# Substitutions in a nanobody against a Triparma kinesin light chain

The nanobody covers a mostly helical surface of kinesin light chain from Triparma, where aromatic and aliphatic side chains lie among a few charged ones. The target sequence may represent only one domain of the protein.

Target sequence: MGYNELRSCKGKRGRVRNRLHVREAFGEENVVTLNTLNQLGCRLQENGELEESRKVKERCLAGQERVLGEDHKDTLATVMNLGAVYHELEDYEKALEYYERALKGYEKTLGRTHPSTLDTVMNIATVYMDGLKDFGKAE

Starting nanobody (VHH): EVQLVESGGGLVQTGGSLRLSCTASGSILSFGAMGWYRQVPGTQYELVAGIAIFDIISYEDSVKGRFTISRDNAKNTLYLQMNSLKPEDTGMYYCAGRNRRTLKVSWGQGTQVTVSS

Modelled complex:
């Protein structure tokens, strides 16, 4: 299994509550709030709080789409990250939906051989493989 | 729904080889991944080899270097070449495929592989 996680976000554990407060004070659509939501979503994912990470990242994505556009590098990174969160939640249908959207965007903006495009290809293949592995264990 | 039919199982001595085939009733390109499961009596099903879109291949550690998964898209057939067989490889082998669109898994009725000492 040669699956690599791309677009991992970074953040500090002791700042999670403060970053959420800043988001509420400035609204969801300015650039500072969007960057804070992205970092909060990644921090929640790192802590294993996958459902909350999903909610925060979906809010971030909606704002990025309006402010930056659907093909902006930051928007596509959030799409990819949502695919990864759904993948960890074992919601393979949603994971594929987001990964395929990211693939389309990366192919269009970066080309078929760009590392981000190739990592998305690997992620898609891994979802299908993980589904087979999980199915066998459930039988 | 695409049906999968396995063949090629049988009795073989330790160190021997078998080639399993899995023929689909439709295009195997409809699957996001296909693979071979093995069930040793009294155990869970184990995915011993899988092949996904973009030719991403995975093997269980115990078969690496001995088993080779491949497919022929024109013949809609998945293969498992099993070399250097051991008694521990004895079991019922199943072909399976996960549909790209629906994510449902189709699988066949299995073919028995028995490896004697």

All structures and binding effects described here come from computation, not experiment. Numbering is sequential along each chain and follows no antibody scheme.

The covered surface runs from target V121 to E139 and includes a neighboring patch around target Y92. The binder's CDR2 lies along target V121 to M129, CDR1 and CDR3 meet target Y128 and L132, and the framework reaches from target L132 to E139. Each step modifies the best design so far, called the reference, and is compared with it.

## Step 1: G50R+G97A

G50R+G97A is computed to be unfavorable. In CDR2, G50 only grazes target M129, whereas arginine hydrogen-bonds to its backbone and packs against target M129 and L132. CDR3 position 97 stays marginal to target L132. Framework Y37 and Y45 lose target G136, and Y45 also loses target E139, suggesting that the new contacts come at the cost of framework fit.

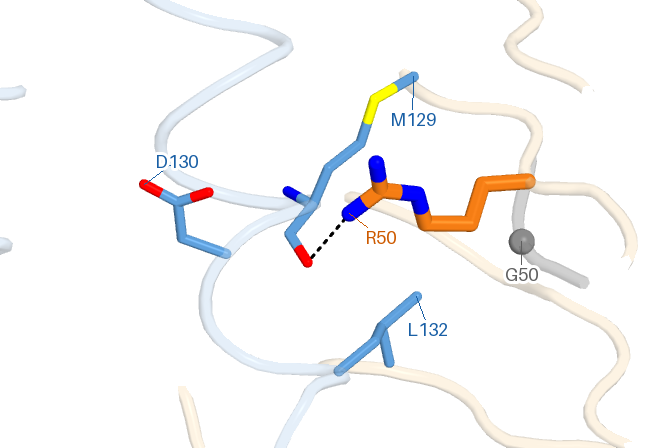
Binder G50R beside target M129, D130 and L132, with the old side chain in gray, the new one in orange and target residues in blue. Each close-up shows one of several predicted models, with close polar atoms joined by dashes; the text follows the consensus of the predictions, so the two can differ.

## Step 2: G32I+A96V

G32I+A96V comes out far behind in the prediction. G32 in CDR1 and A96 in CDR3 originally just brush target Y128 and L132, respectively. The variant cannot be placed reliably on the target. Beta-branched side chains may distort the loops here, but no contacts are available to confirm this.

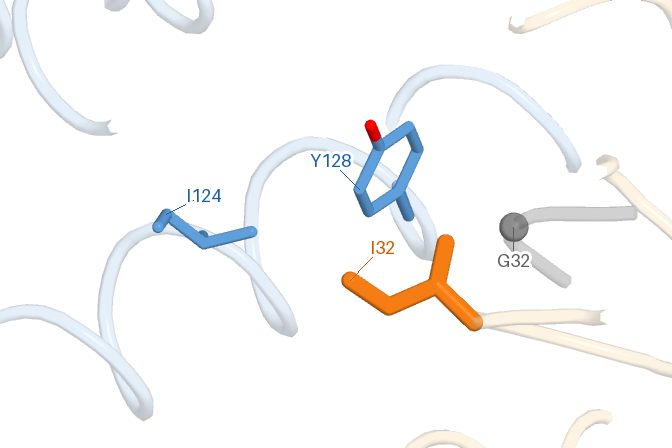
Binder G32I with target I124 and Y128.

## Step 3: G35R+G50W

The predicted effect of G35R+G50W is strongly negative. G35 in CDR1 lies at the edge of target L132, as G50 does at target M129. With two very large residues in their place, no dependable binding mode emerges. The glycines plausibly leave room for the target helix to approach.

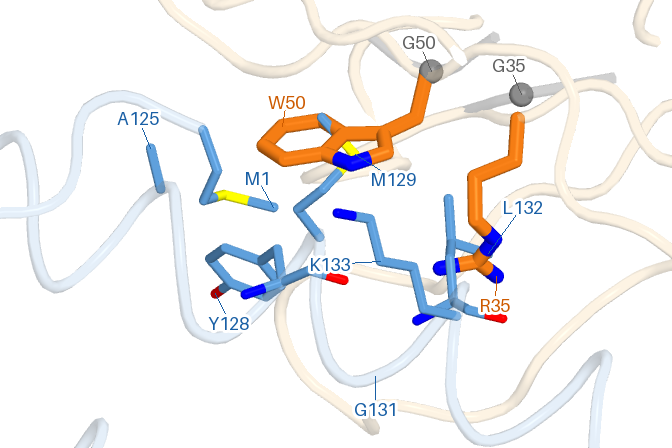
Binder G35R+G50W laid onto the earlier design's pose, near target Y128, M129, L132 and K133.

## Step 4: A52I+I53A

A52I+I53A is predicted to bind much more weakly. In the reference CDR2, A52 rests on target A125, and I53 on target I124 and Y128. The variant's placement is uncertain. Since the swap preserves composition, the position of hydrophobic bulk appears to matter here.

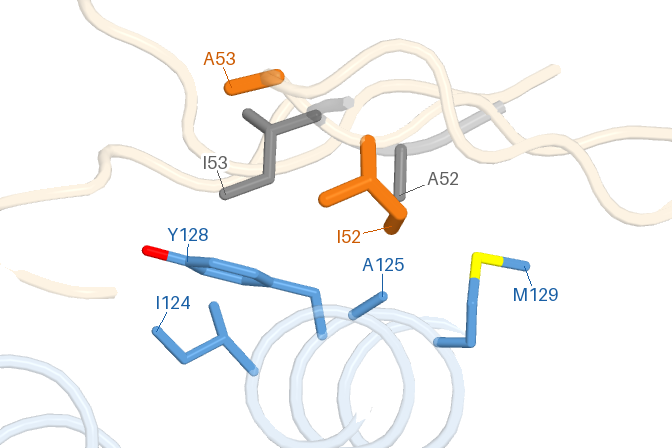
Binder A52I+I53A with target I124, A125, Y128 and M129.

## Step 5: I53F+V105F

I53F+V105F comes out about level in the prediction and is not kept. Binder F53 retains target I124 but trades Y128 for V121, while F105 in CDR3 covers target L132 and F135 as valine does. Binder R100 gains a salt bridge to target E100, but binder R98 loses its packing on target Y92, G131 and L132. The gains and losses may cancel.

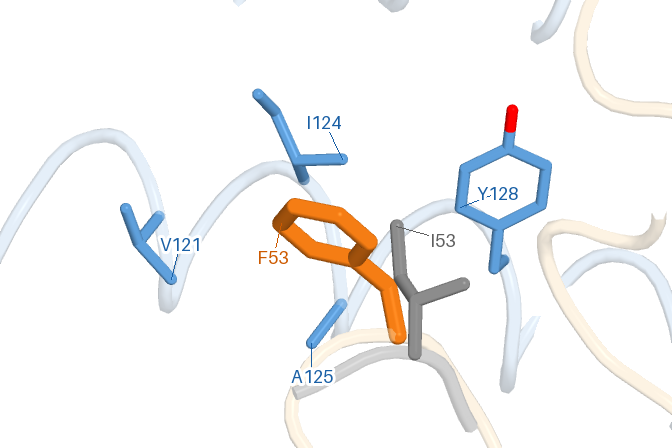
Binder I53F with target V121, I124, A125 and Y128.

## Step 6: G50I+I53L

With G50I+I53L, the design falls behind in the prediction. Binder I50 replaces glycine's glancing contact with packing on target M129 and L132, while L53 keeps target Y128 but gives up I124. Binder S58, Y45 and W107 lose target M129, G136 and E139, respectively. As in step 1, filling position 50 accompanies losses in the framework, although either substitution could be responsible.

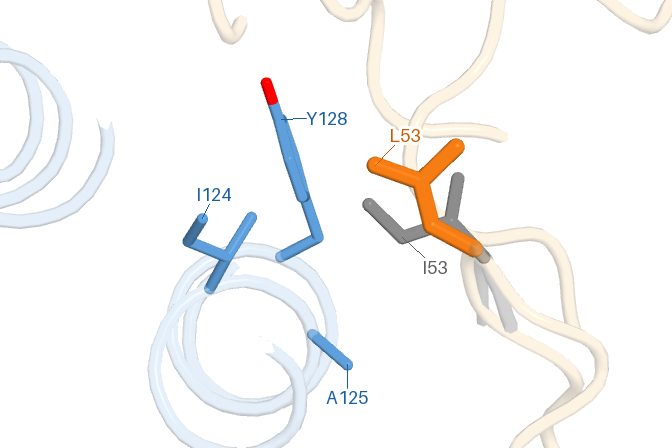
Binder I53L with target I124, A125 and Y128.

## Step 7: I56F+L103E

I56F+L103E is computed to be highly unfavorable. In the reference, CDR2 I56 lies on target M122 and A125, and CDR3 L103 on target Y92, E93 and Y128. The variant yields no trustworthy complex. Glutamate would bring a negative charge near target E93, and phenylalanine may crowd the helix, but both explanations are tentative.

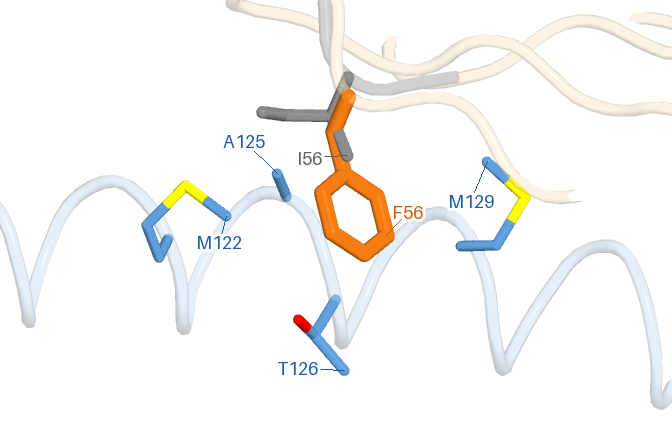
Binder I56F with target M122, A125, T126 and M129.

## Step 8: R98I+V105F

R98I+V105F is predicted to bind more tightly and replaces the starting design as the reference. In CDR3, I98 keeps arginine's contacts with target G131 and L132 but not Y92, and F105 preserves packing on target L132 and F135. Framework Y37 gains a hydrogen bond to the target G136 backbone, while binder Y45 and W107 lose some packing.

A compact, uncharged side chain may suit the surroundings of target L132 better than arginine. Because V105F also appears in the neutral step 5, R98I is the likelier contributor, though it is not tested alone.

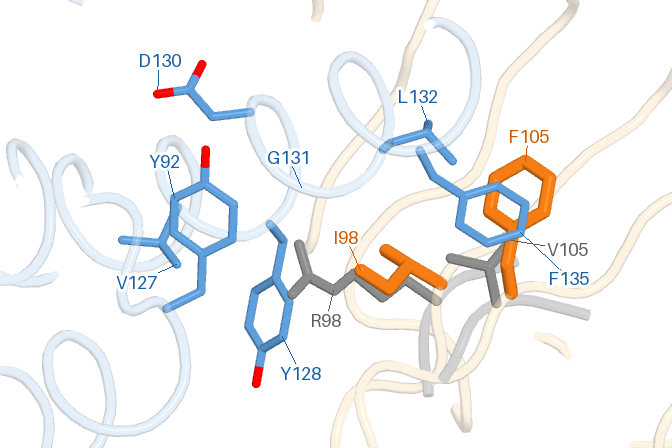
Binder R98I+V105F with target Y92, G131, L132 and F135.

## Step 9: A33L+F54D

For A33L+F54D, the predicted effect is large and negative. CDR1 A33 normally sits against target Y128 and L132, and CDR2 F54 against target V121. No reliable arrangement is found for the variant. Leucine may overfill the alanine site, and aspartate is a poor chemical partner for valine.

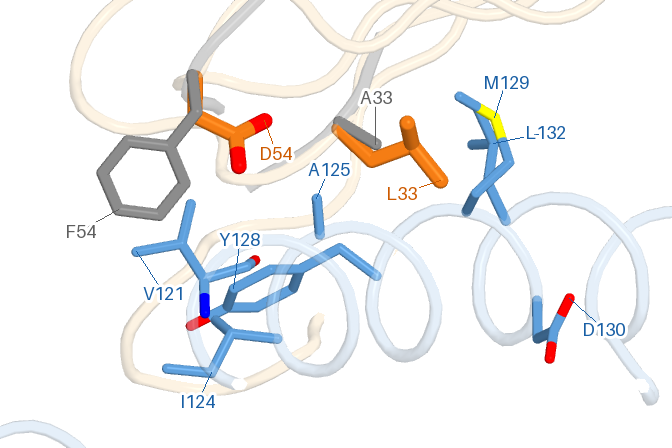
Binder A33L+F54D laid onto the earlier design's pose, near target V121, Y128 and L132.

## Step 10: S58R+F105V

S58R+F105V comes out ahead in the prediction. In CDR2, R58 maintains serine's contact with target M129 and adds a salt bridge to target D130. The restored V105 still meets target L132 and F135. Binder I98 gains target Y128 and W107 regains target F135, while A33 loses target L132. Either the charge pair or the repacking could explain the gain. The new reference carries R58 and I98.

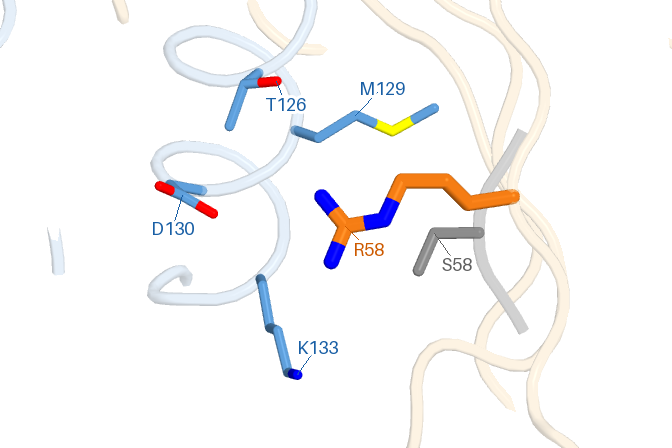
Binder S58R with target T126, M129, D130 and K133.

## Step 11: G50A+V105I

G50A+V105I leaves predicted binding essentially unchanged, so the reference stands. Binder A50 makes fuller contact with target M129 than glycine does, and I105 has the same partners as valine, target L132 and F135. A single added carbon at each site seems to be tolerated without benefit.

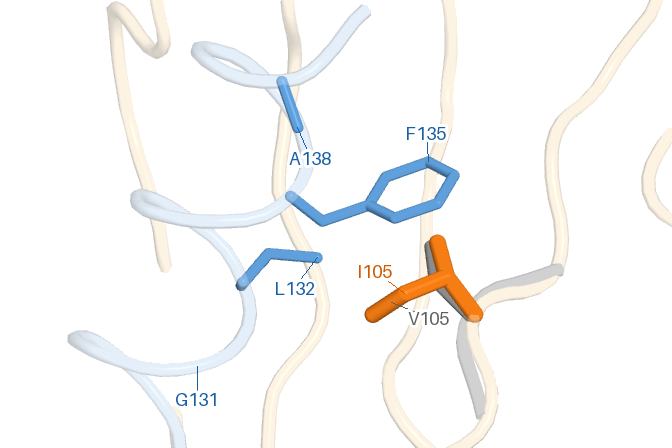
Binder V105I with target G131, L132, F135 and A138.

## Step 12: G97N+I98T

The prediction puts G97N+I98T far behind. Binder N97, like glycine, scarcely reaches target L132. Where binder I98 packs against target Y128, G131 and L132, threonine only skims Y128 and L132. Loss of this nonpolar packing is a plausible cause, although asparagine may also strain the base of CDR3.

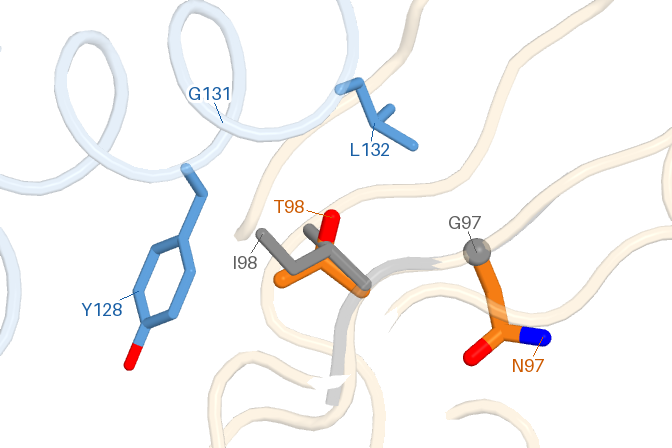
Binder G97N+I98T with target Y128, G131 and L132.

## Step 13: A33S+L103F

A33S+L103F is predicted to bind far more weakly. Binder S33 keeps alanine's contact with target Y128, hydrogen-bonds to its backbone and adds target L132. Binder F103 retains target Y92, L96 and Y128 but exchanges E93 for G131, and binder V105 loses target L132. These modest contact changes do not explain so large a drop.

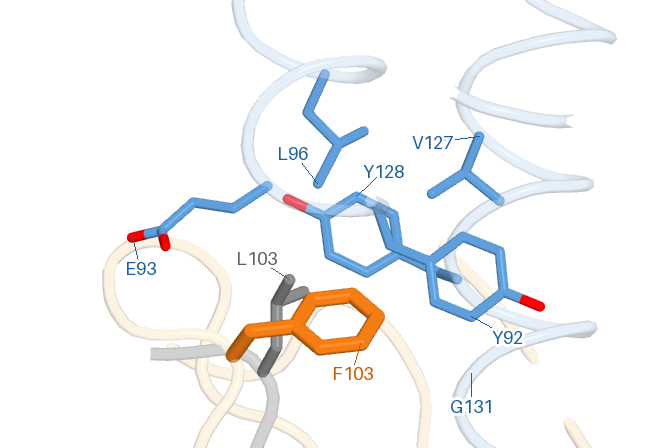
Binder L103F with target Y92, E93, L96, Y128 and G131.

## Step 14: R58S+R100K

R58S+R100K is computed to be favorable and becomes the reference. Binder S58 stays on target M129 but lacks the salt bridge to target D130. In CDR3, K100 reproduces arginine's packing and backbone hydrogen bond with target Y128. The gains lie in the framework, where Y37 meets target F135 and Y45 forms a backbone-to-backbone hydrogen bond with target G136. A subtle reseating may outweigh the lost salt bridge, but it cannot be assigned to either substitution.

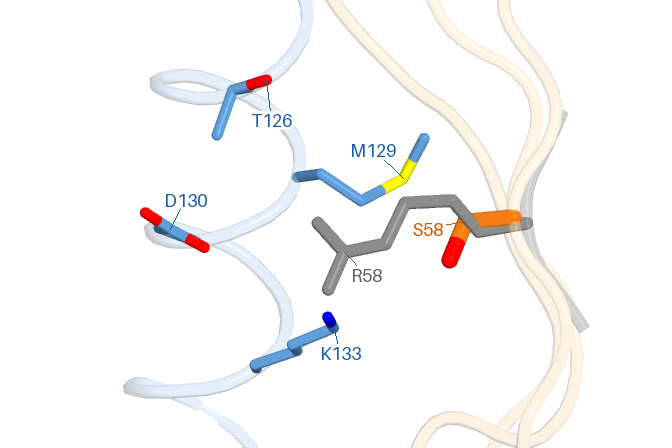
Binder R58S with target T126, M129, D130 and K133.

## Step 15: G50Y+G97N

G50Y+G97N has a strongly negative predicted effect. Unlike glycine, binder Y50 packs on target M129 and K133 and hydrogen-bonds to K133, while N97 remains peripheral to target L132. Binder Y37 gains a hydrogen bond to the target G136 backbone, but the framework contacts acquired in step 14 disappear. Bulk at either glycine may shift the binder on the helix.

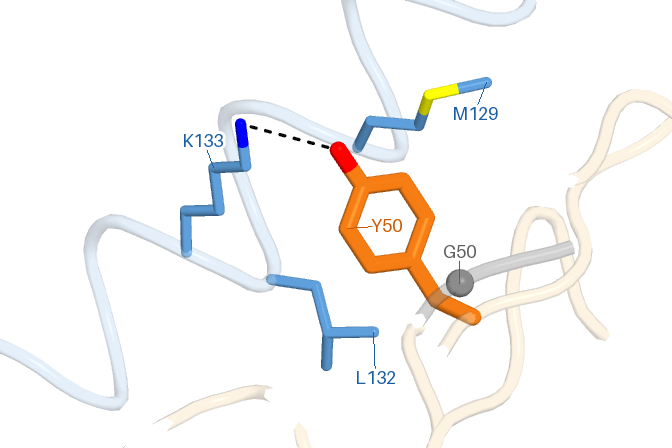
Binder G50Y with target M129, L132 and K133.

## Step 16: A52M+K100S

A52M+K100S is computed to be very unfavorable and is not carried forward. Binder M52 adds target M129 to alanine's contact with target A125, and S100 keeps lysine's packing and backbone hydrogen bond with target Y128. Again, the framework gains of step 14 are lost. Methionine may wedge CDR2 outward, or serine may lack useful length or charge; the contacts do not settle which.

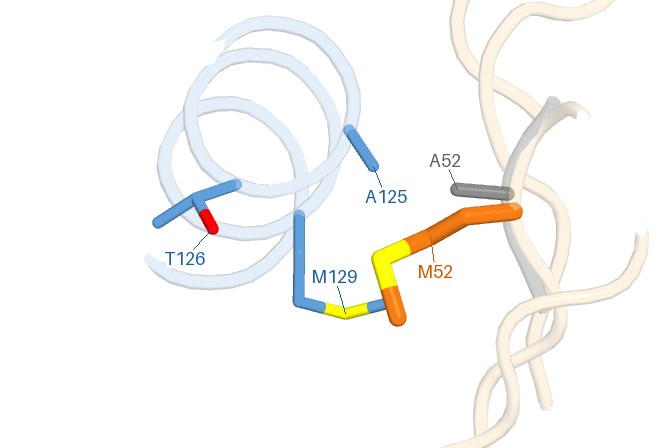
Binder A52M with target A125, T126 and M129.

## The resulting design: R98I+R100K

The best design is the reference from step 14. With binder positions 58 and 105 restored, it differs from the start only by R98I+R100K. It comes out far ahead of the start in the prediction, and its interface is modelled with confidence.

Final sequence: EVQLVESGGGLVQTGGSLRLSCTASGSILSFGAMGWYRQVPGTQYELVAGIAIFDIISYEDSVKGRFTISRDNAKNTLYLQMNSLKPEDTGMYYCAGINKRTLKVSWGQGTQVTVSS

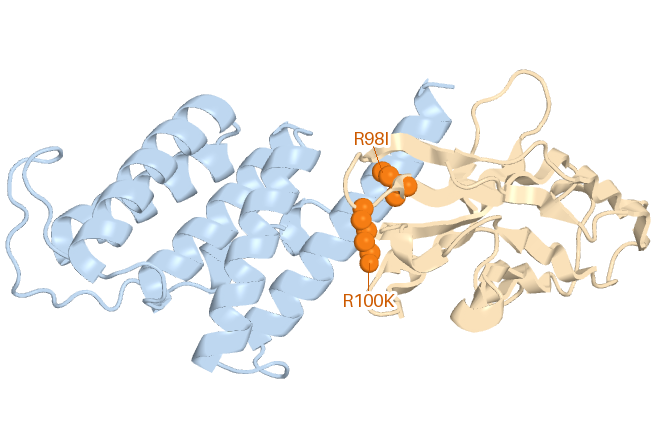
The whole final complex, with the target in pale blue, the binder in pale orange and the R98I+R100K side chains as orange spheres.

## What this target wants from a binder

The predictions favor close, largely nonpolar packing around target Y128 and L132. In CDR3, I98 spans both, L103 links target Y128 to the Y92 and L96 patch, and V105 covers target L132 and F135. Binder K100 contacts target Y128 through packing and its backbone, and is favored in combination with I98. Position 105 appears to accept valine, isoleucine or phenylalanine.

In CDR2, hydrophobic I53, F54 and I56 cover target V121, M122, I124 and A125, and serine suffices at position 58 without a salt bridge. Framework Y37, Q44 and Y45 hydrogen-bond to the target backbone at L132, K137 and G136, respectively, while binder L47 and W107 add packing.

The predictions also favor small residues at binder positions 32, 33, 35, 50, 52, 96 and 97. Because every step pairs substitutions, these individual preferences are inferences. The changes to avoid are bulk at those small sites, even when it adds contacts, and polar or acidic replacements for binder F54, I98 and L103.